# Substitutions in a minibinder against Cas2

The target is the CRISPR-associated endoribonuclease Cas2 from Erysipelotrichales.

Target sequence: MKKYTKGLKYGGNMYLIVIYDIKQEENYTKRQRYVFKTCKKYLTHIQNSVFEGELDRAQYLSLSSELKKYLIEDIDSCIIFSARNNVWMKKDFITRKLEGNDQFI

Starting binder sequence: QKYIELEISLTVMRKGKWIVVEFRFKFDKDEDEEEIIEKLKKIREIRKNEIKKNFPKIFSKSFWKKAKKALSAFFMAILEIFLILKKQ

Predicted structure:
């Protein structure tokens, strides 16, 4: 396992933004709570159902696996944007863009 | 090294599994900011269309609106970090 990450040392961690929408249907409160808690465990809450953070590959796989447990594919929506080599990605820039300085609106 | 390599992935839940769309980009460290912005704008539009094409009925209007906003913020953050790294 360490051998596979050596080639990624300068690429380091993955930077992610996770966005989701849990539809008010079957087991909504449980699914929303689980998904929110799962994202909080790995990432920083930005606003609403938007999270960002830096994860290594193992953490990313854990996050994605845990999210699958409660997301219902034809009901819920989830997108993960990710970039490798997160030395380039600063959490502060993403947070500032999402918190209100949104020139794309 | 004259190039900065970036791998971007978009991952969407579909049919009980994660569908991943990956792209790799090379940026010459000597490219000016305007050239980088134009590349990122093209990439953003292509990816937006691929999401719409592959998942046309999955997203509600409100979620799509949120996703477009997050996608734009994501690429702006990539640009800002790239410019900071370029100055080093």
């Amino acid at each position: 396992m360490k051998k596979y990450t050596k080639g990624l040392k300068y690429g380091g961690n993955m930077y992610l933004i996770v966005i989701y929408d849990i539809k008010q249907e079957e087991n909504y409160t449980k699914r929303q709570r689980y998904v929110f808690k799962t994202c909080k465990k790995y990432l920083t809450h930005i606003q609403n159902s938007v999270f960002e953070g830096e994860l290594d590959r193992a953490q990313y796989l854990s996050l994605s696996s845990e999210l699958k447990k409660y997301l219902i594919e034809d009901i819920d929506s989830c997108i993960i944007f990710s970039a490798r080599n997160n030395v380039w990605m600063k959490k502060d820039f993403i947070t500032r863009k999402l918190e209100g300085n949104d020139q794309f609106i | 090294q004259k190039y900065i390599e970036l791998e971007i992935s978009l991952t969407v839940m579909r049919k009980g599994k994660w569908i991943v769309v990956e792209f790799r980009f090379k940026f010459d460290k000597d490219e000016d900011e305007e050239e980088i912005i134009e590349k990122l704008k093209k990439i953003r539009e292509i990816r937006k269309n691929e999401i719409k094409k592959n998942f046309p009925k999955i997203f509600s209007k409100s979620f799509w609106k949120k996703a477009k906003k997050a996608l734009s913020a994501f690429f702006m953050a990539i640009l800002e970090i790239f410019l900071i790294l370029k100055k080093q």

Every structure and every effect on binding described here is a computed prediction, not a measurement.

## Step 1: Ser9 to Thr

Ser9, in the binder's first strand, pairs backbone to backbone with the target's Ser82. Introduced into this binder, Thr is predicted to be a neutral change for binding, and the starting design remains the current lead. Thr9 still hydrogen-bonds to Ser82, though no longer between backbones. Both side chains are small and carry a hydroxyl, which probably makes them interchangeable here.

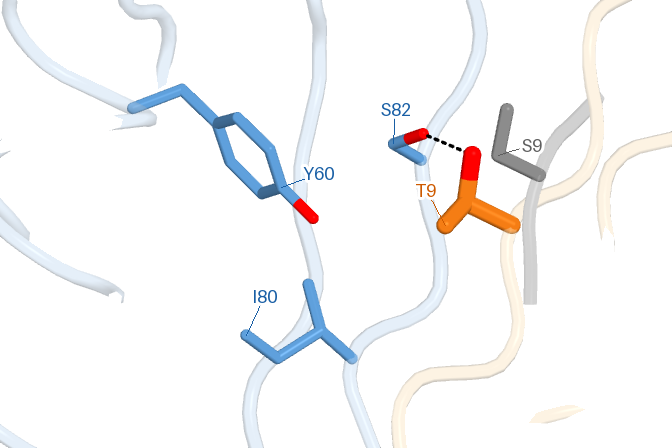
Ser9 to Thr, with the old side chain gray, the new one orange, and the target's Tyr60, Ile80 and Ser82 blue. Throughout, dashed lines are the polar contacts of just the one model drawn; the description keeps to bonds found in a majority of the models.

## Step 2: Glu7 to Pro

Glu7, in the same strand, makes a backbone hydrogen bond with the target's Arg84. Of the current lead and the Pro7 variant, the better predicted binder is the lead. Pro7 rests against Arg84, but the hydrogen bond is gone. Proline has no amide hydrogen to donate and constrains the backbone, so it likely disrupts the strand pairing.

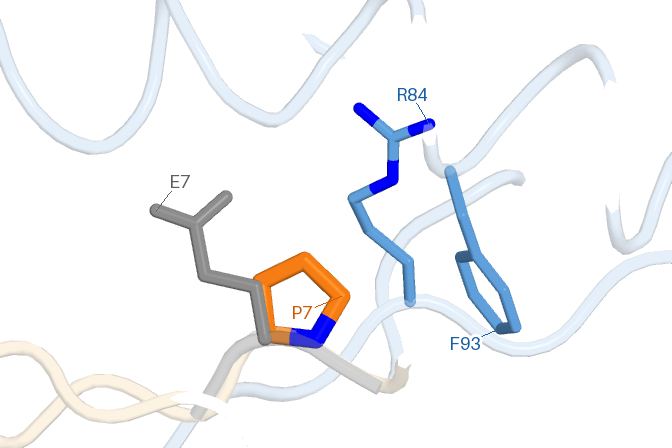
Glu7 to Pro near the target's Arg84 and Phe93, with the old binder overlaid on the new pose.

## Step 3: Glu5 to His and Phe63 to Tyr

The binder's Glu5, in the first strand, grazes the target's Asn85. Phe63, in the second helix, lies against the target's Ile19, Tyr20, Asp21, Ser77, Cys78 and Ile79. After both substitutions, the binder is predicted to hold the target more loosely than the current lead does.

His5 stays peripheral. Tyr63 hydrogen-bonds to the backbones of Ile19 and Ile79 but leaves Cys78. Some contacts form elsewhere, while the binder's Lys66 loses its bond to the target's Tyr20 backbone. This step alone cannot apportion the loss between the substitutions.

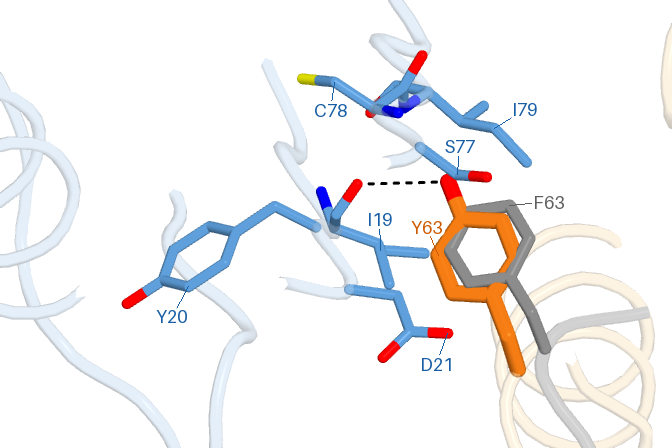
Phe63 to Tyr among the target's Ile19, Tyr20, Asp21, Ser77, Cys78 and Ile79.

## Step 4: Leu71 to Ile

The binder's Leu71, in the second helix, leans on the target's Phe81. Introducing Ile is a predicted setback for binding. Ile71 still meets Phe81, and the binder's Ala77 gains the target's Tyr15, so the contacts do not explain the decline. Branching at the beta carbon may suit this helical position poorly.

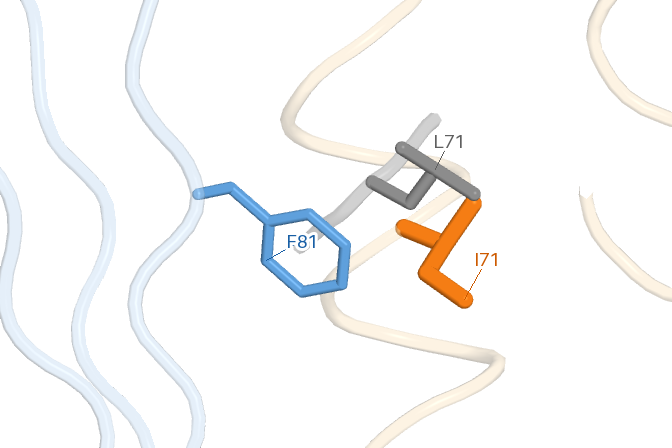
Leu71 to Ile beside the target's Phe81.

## Step 5: Ile78 to His

Ile78, also in the binder's second helix, has no consistent contact with the target. Between the current lead and the His78 variant, the prediction favors the lead by a wide margin. The variant yields no reliable bound arrangement to inspect. A polar ring in this hydrophobic stretch may disturb the binder's own packing or its approach to the target.

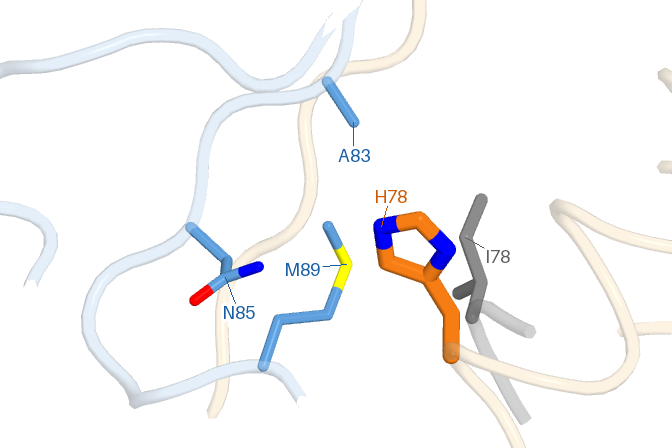
Ile78 to His near the target's Ala83, Asn85 and Met89.

## Step 6: Leu71 to Tyr

This substitution again replaces the binder leucine that touches the target's Phe81. With Tyr, the binder is expected to hold on about as tightly as the current lead, which stays in place. Tyr71 keeps the Phe81 contact, and new ones appear elsewhere, including the binder's Phe55 against the target's Ile79. Since a large ring is tolerated where Ile is not, shape near the backbone seems to matter more than size.

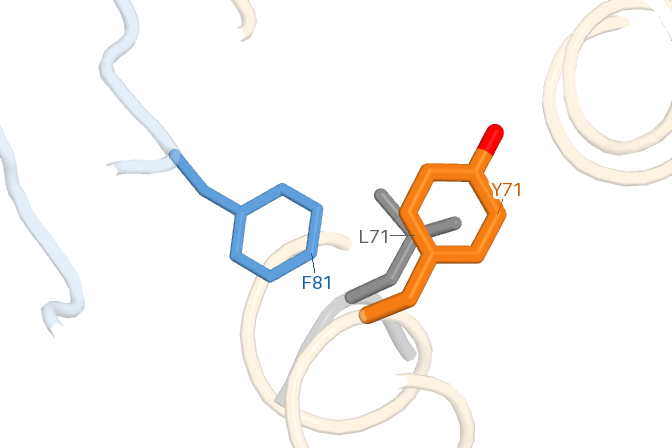
Leu71 to Tyr beside the target's Phe81, with the old binder overlaid on the new pose.

## Step 7: Phe63 to Tyr

Here the binder's Phe63, seated between the target's Ile19 to Asp21 and Ser77 to Ile79 segments, changes alone. The substitution is a computed setback for binding. Tyr63 hydrogen-bonds to the Ile19 backbone but again leaves Cys78, and the binder's Lys66 loses both its Tyr20 bond and its contact with the target's Val50. The site appears closely fitted to Phe, with a hydroxyl costing more than its bond returns. This could also account for step 3.

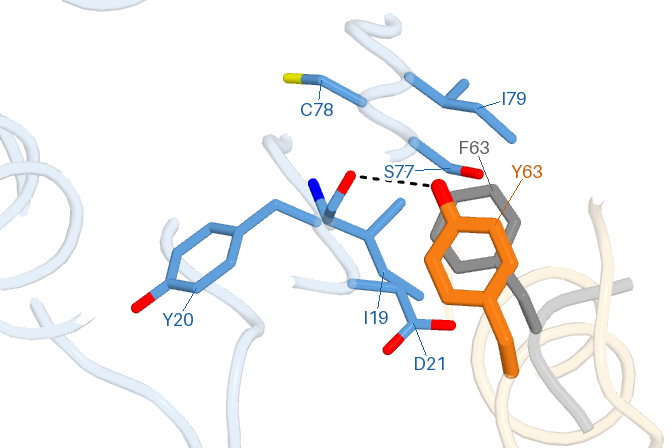
Phe63 to Tyr alone, with the target's Ile19 to Asp21 and Ser77 to Ile79.

## Step 8: Phe63 to Asp

The binder's ring between the target's Ile19 and Ile79 now gives way to a short, acidic side chain. Of the two designs, the current lead is by far the better predicted binder. No credible complex emerges for the variant. Asp probably leaves the hydrophobic site unfilled while putting a negative charge near the target's Asp21.

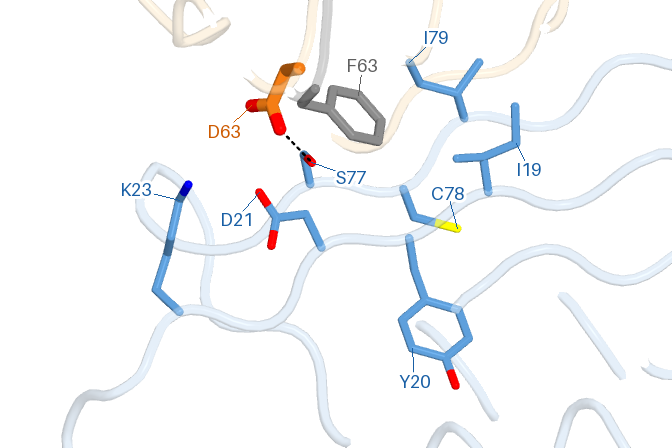
Phe63 to Asp near the target's Ile19, Asp21, Lys23 and Ile79.

## Step 9: Arg47 to Leu

Arg47, in the binder's first helix, makes no lasting contact with the target. After the substitution, the binder is modelled as holding on more tightly, and the variant becomes the current lead.

Leu47 does not engage the target either, but the binder shifts. Its Ala77 and Ile78 meet the target's Tyr15 and Ala83, respectively, while its Glu80 leaves the target's Phe93. The benefit looks indirect, perhaps arising from better packing within the binder.

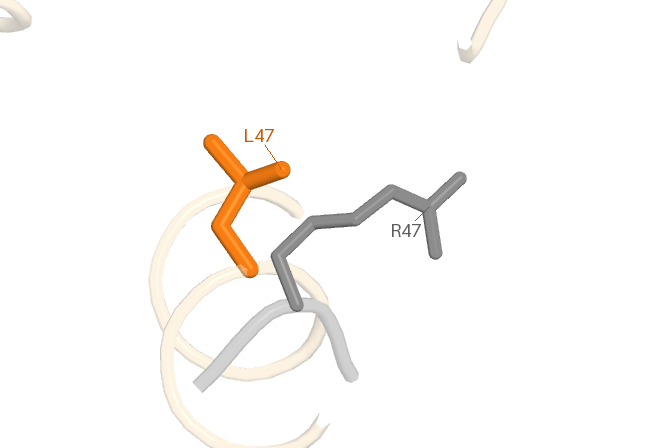
Arg47 to Leu, with no target residue close enough to draw.

## Step 10: Ala70 to Ile and Leu71 to Val

These neighbors in the binder's second helix touch the target's Ile19 and Phe81, respectively. Together, the substitutions are predicted to be a large setback for binding.

Ile70 reaches the target's Ile17, Ile19, Val50 and Leu98, and Val71 keeps Phe81. However, the binder's Lys66 loses its hydrogen bonds to the target's Tyr20 and Ser49, and Phe63 leaves the target's Cys78. Extra bulk at 70 may displace the helix, and both new residues are beta-branched, but neither is tested alone.

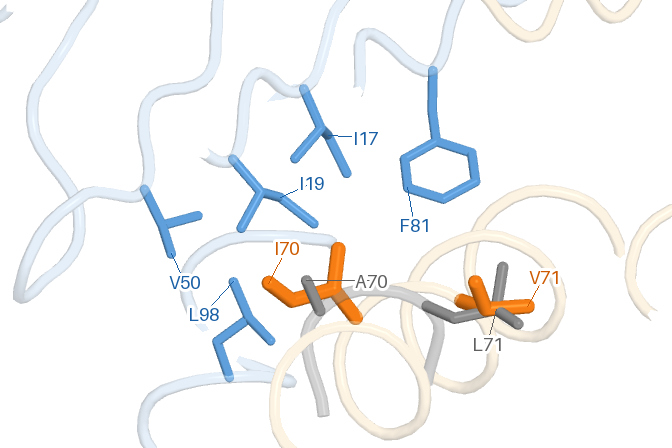
Ala70 to Ile and Leu71 to Val, with the target's Ile17, Ile19, Val50, Phe81 and Leu98.

## Step 11: Lys15 to Met and Lys69 to Ile

Lys15, in a binder loop, lies against the target's Glu73 and hydrogen-bonds to it through its own backbone. Lys69, in the second helix, only brushes the target's Gln47. Of the current lead and this variant, the lead is expected to bind better.

Met15 hardly reaches Glu73, and Ile69 remains marginal. The binder moves, and its Met13 and Lys66 lose the target's Lys68 and Val50, respectively. The missing Glu73 bond may contribute, though either substitution could be responsible.

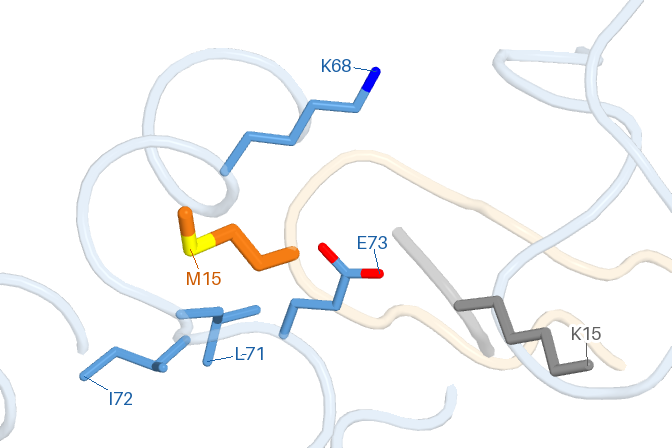
Lys15 to Met near the target's Lys68, Leu71, Ile72 and Glu73, with the old binder overlaid on the new pose.

## Step 12: Lys15 to Trp

The binder's Lys15, with its packing and backbone bond to the target's Glu73, now changes alone. With Trp, the predicted hold on the target is about as tight as the current lead's, so the lead is kept. The pose shifts and the packing disappears, but the backbone bond survives. That suggests the loop's backbone matters more than the lysine's charge.

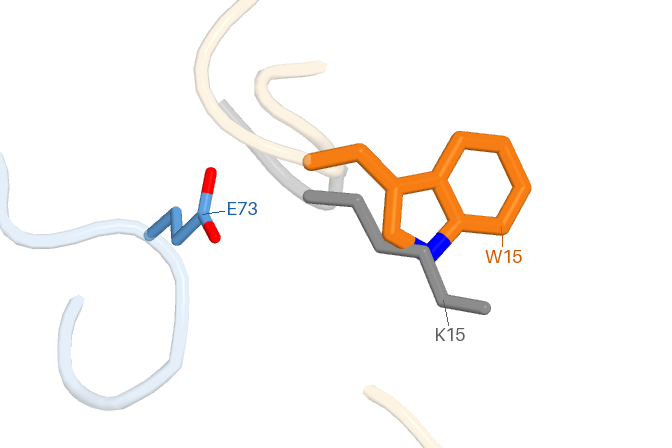
Lys15 to Trp beside the target's Glu73.

## Step 13: Val20 to Ala

Val20, in the binder's second strand, has no regular contact with the target. Introducing Ala is computed to be neutral for binding and is not carried forward. Ala20 makes no steady contact either. The binder shifts and its Thr11 loses a hydrogen bond to the target's Tyr60, which suggests that this bond is dispensable.

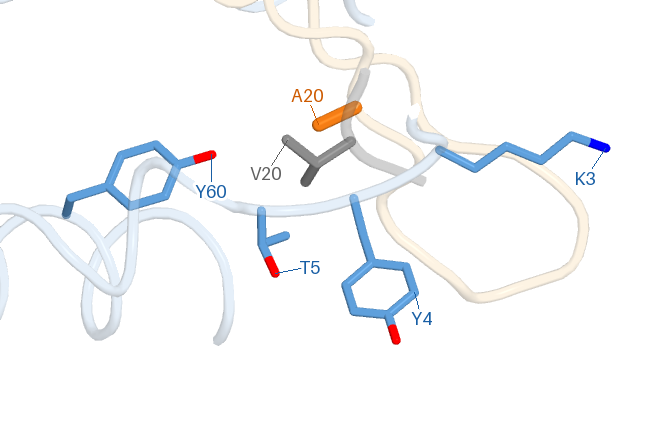
Val20 to Ala near the target's Lys3, Tyr4, Thr5 and Tyr60.

## Step 14: Arg24 to Phe

Arg24, farther along the binder's second strand, also lacks a stable contact with the target. Of the two designs, the Phe24 variant is the better predicted binder and becomes the current lead. The pose changes, but Phe24 stays clear of the target, so the contacts offer no explanation. Phenylalanine favors strands and may steady the binder's fold.

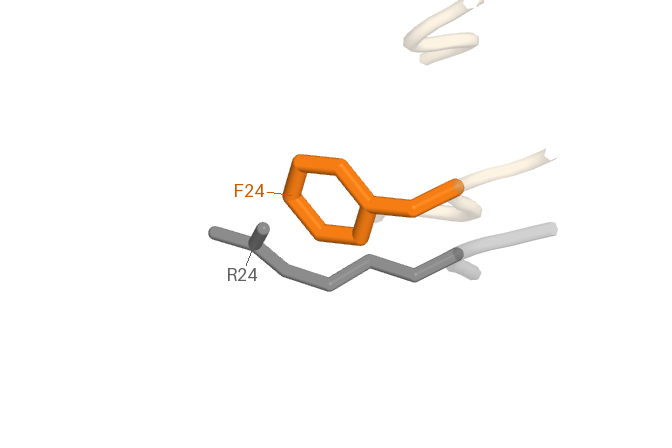
Arg24 to Phe, with no target residue near enough to show.

## Step 15: Met13 to Phe and Ile81 to Met

Met13, in the binder's first strand, touches the target's Lys68 and Leu71 and pairs with its Cys78 backbone. Ile81, in the second helix, skims the target's Tyr15 and Asn85. After both substitutions, the binder is predicted to hold on more tightly, and the variant becomes the current lead.

Phe13 keeps the old contacts and extends to the target's Ile72 and Glu73. Met81 settles against the target's Trp88, and the binder's Arg44 gains the target's Ile105. A broader ring and a longer, flexible side chain both plausibly improve nonpolar packing, but their contributions cannot be separated.

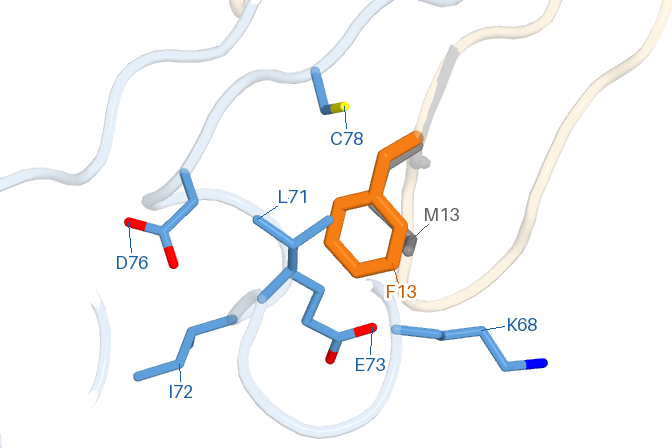
Met13 to Phe with the target's Lys68, Leu71, Ile72, Glu73, Asp76 and Cys78.

## Step 16: Glu5 to Leu

In the current lead, Glu5 lies against the target's Asn86 and bonds to it through the backbone. Leu is a neutral change for predicted binding and is not kept. Leu5 loses the packing, and the binder's Tyr3, Val12 and Arg44 also give up contacts. Its backbone bonds to Asn86 persist, and these are probably what this position mainly supplies.

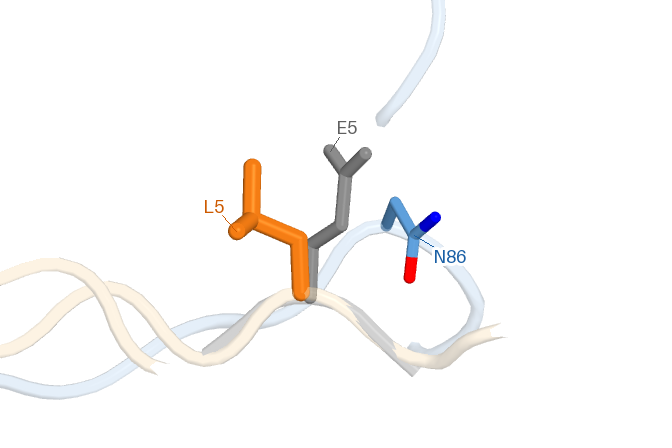
Glu5 to Leu beside the target's Asn86.

## Step 17: Ala73 to Lys

Ala73, in the binder's second helix, is only just within reach of the target's Ile17 and Leu98. Neither the current lead nor the Lys73 variant is expected to be the better binder, and the lead stands. Lys73 lies along the target's Ile17 and Ile46, while the binder's Arg44 and Ile84 lose the target's Ile105 and Lys91, respectively. Gains and losses may cancel.

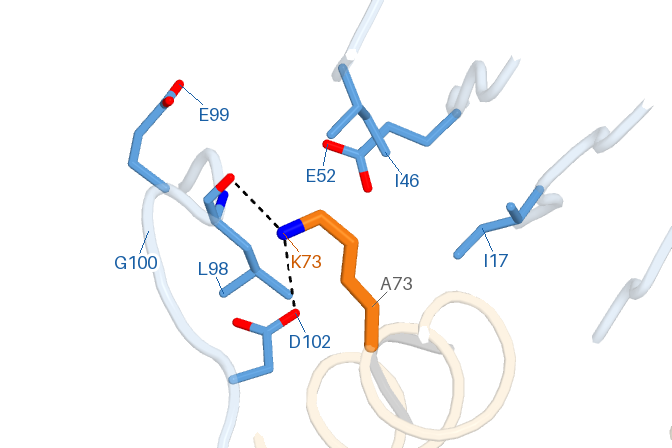
Ala73 to Lys near the target's Ile17, Ile46, Glu52, Leu98 and Asp102.

## The final design

The best design comes from step 15 and carries Met13 to Phe, Arg24 to Phe, Arg47 to Leu and Ile81 to Met. It is predicted to bind far better than the starting design, with a confidently modelled interface.

Final binder sequence: QKYIELEISLTVFRKGKWIVVEFFFKFDKDEDEEEIIEKLKKIREILKNEIKKNFPKIFSKSFWKKAKKALSAFFMAILEMFLILKKQ

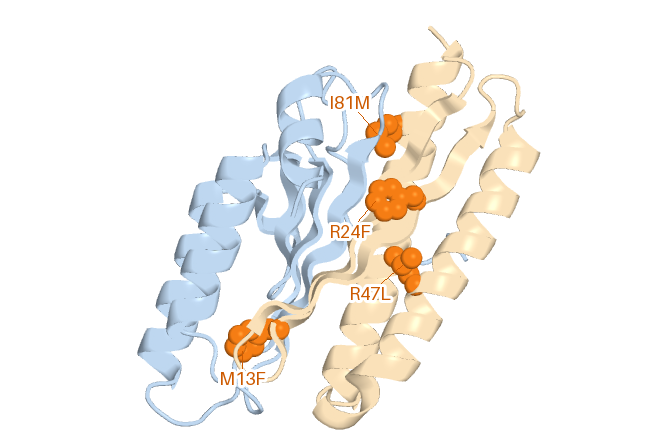
The final complex, with the target pale blue, the binder pale orange and the side chains that differ from the start as orange spheres.

## What this target wants from a binder

The predictions favor a binder strand whose positions 5, 7, 9, 11 and 13 pair with the backbone of the target's Asn86, Arg84, Ser82, Ile80 and Cys78. Side chains can vary at 5 and 9, but proline at 7 is disfavored.

On the binder's second helix, they favor Phe63 between the target's Ile19 and Ile79, with Lys66 bonded to the target's Tyr20 and Ser49. Several variants with weaker predicted binding disturb that lysine. Ala70 is best left small on present evidence, position 71 takes Leu or Tyr against the target's Phe81, and Ile78 is preferred to His. The binder's Trp18 and Phe74 also make broad hydrophobic contacts, though neither is varied.

Phe13 and Met81 are favored as a pair, reaching the target's Leu71 to Glu73 loop and Trp88. Away from the interface, hydrophobic residues are preferred to arginine at binder positions 24 and 47. The predictions argue against a hydroxyl or negative charge at 63 and beta-branching at 71, and against assuming that extra contacts make a better design.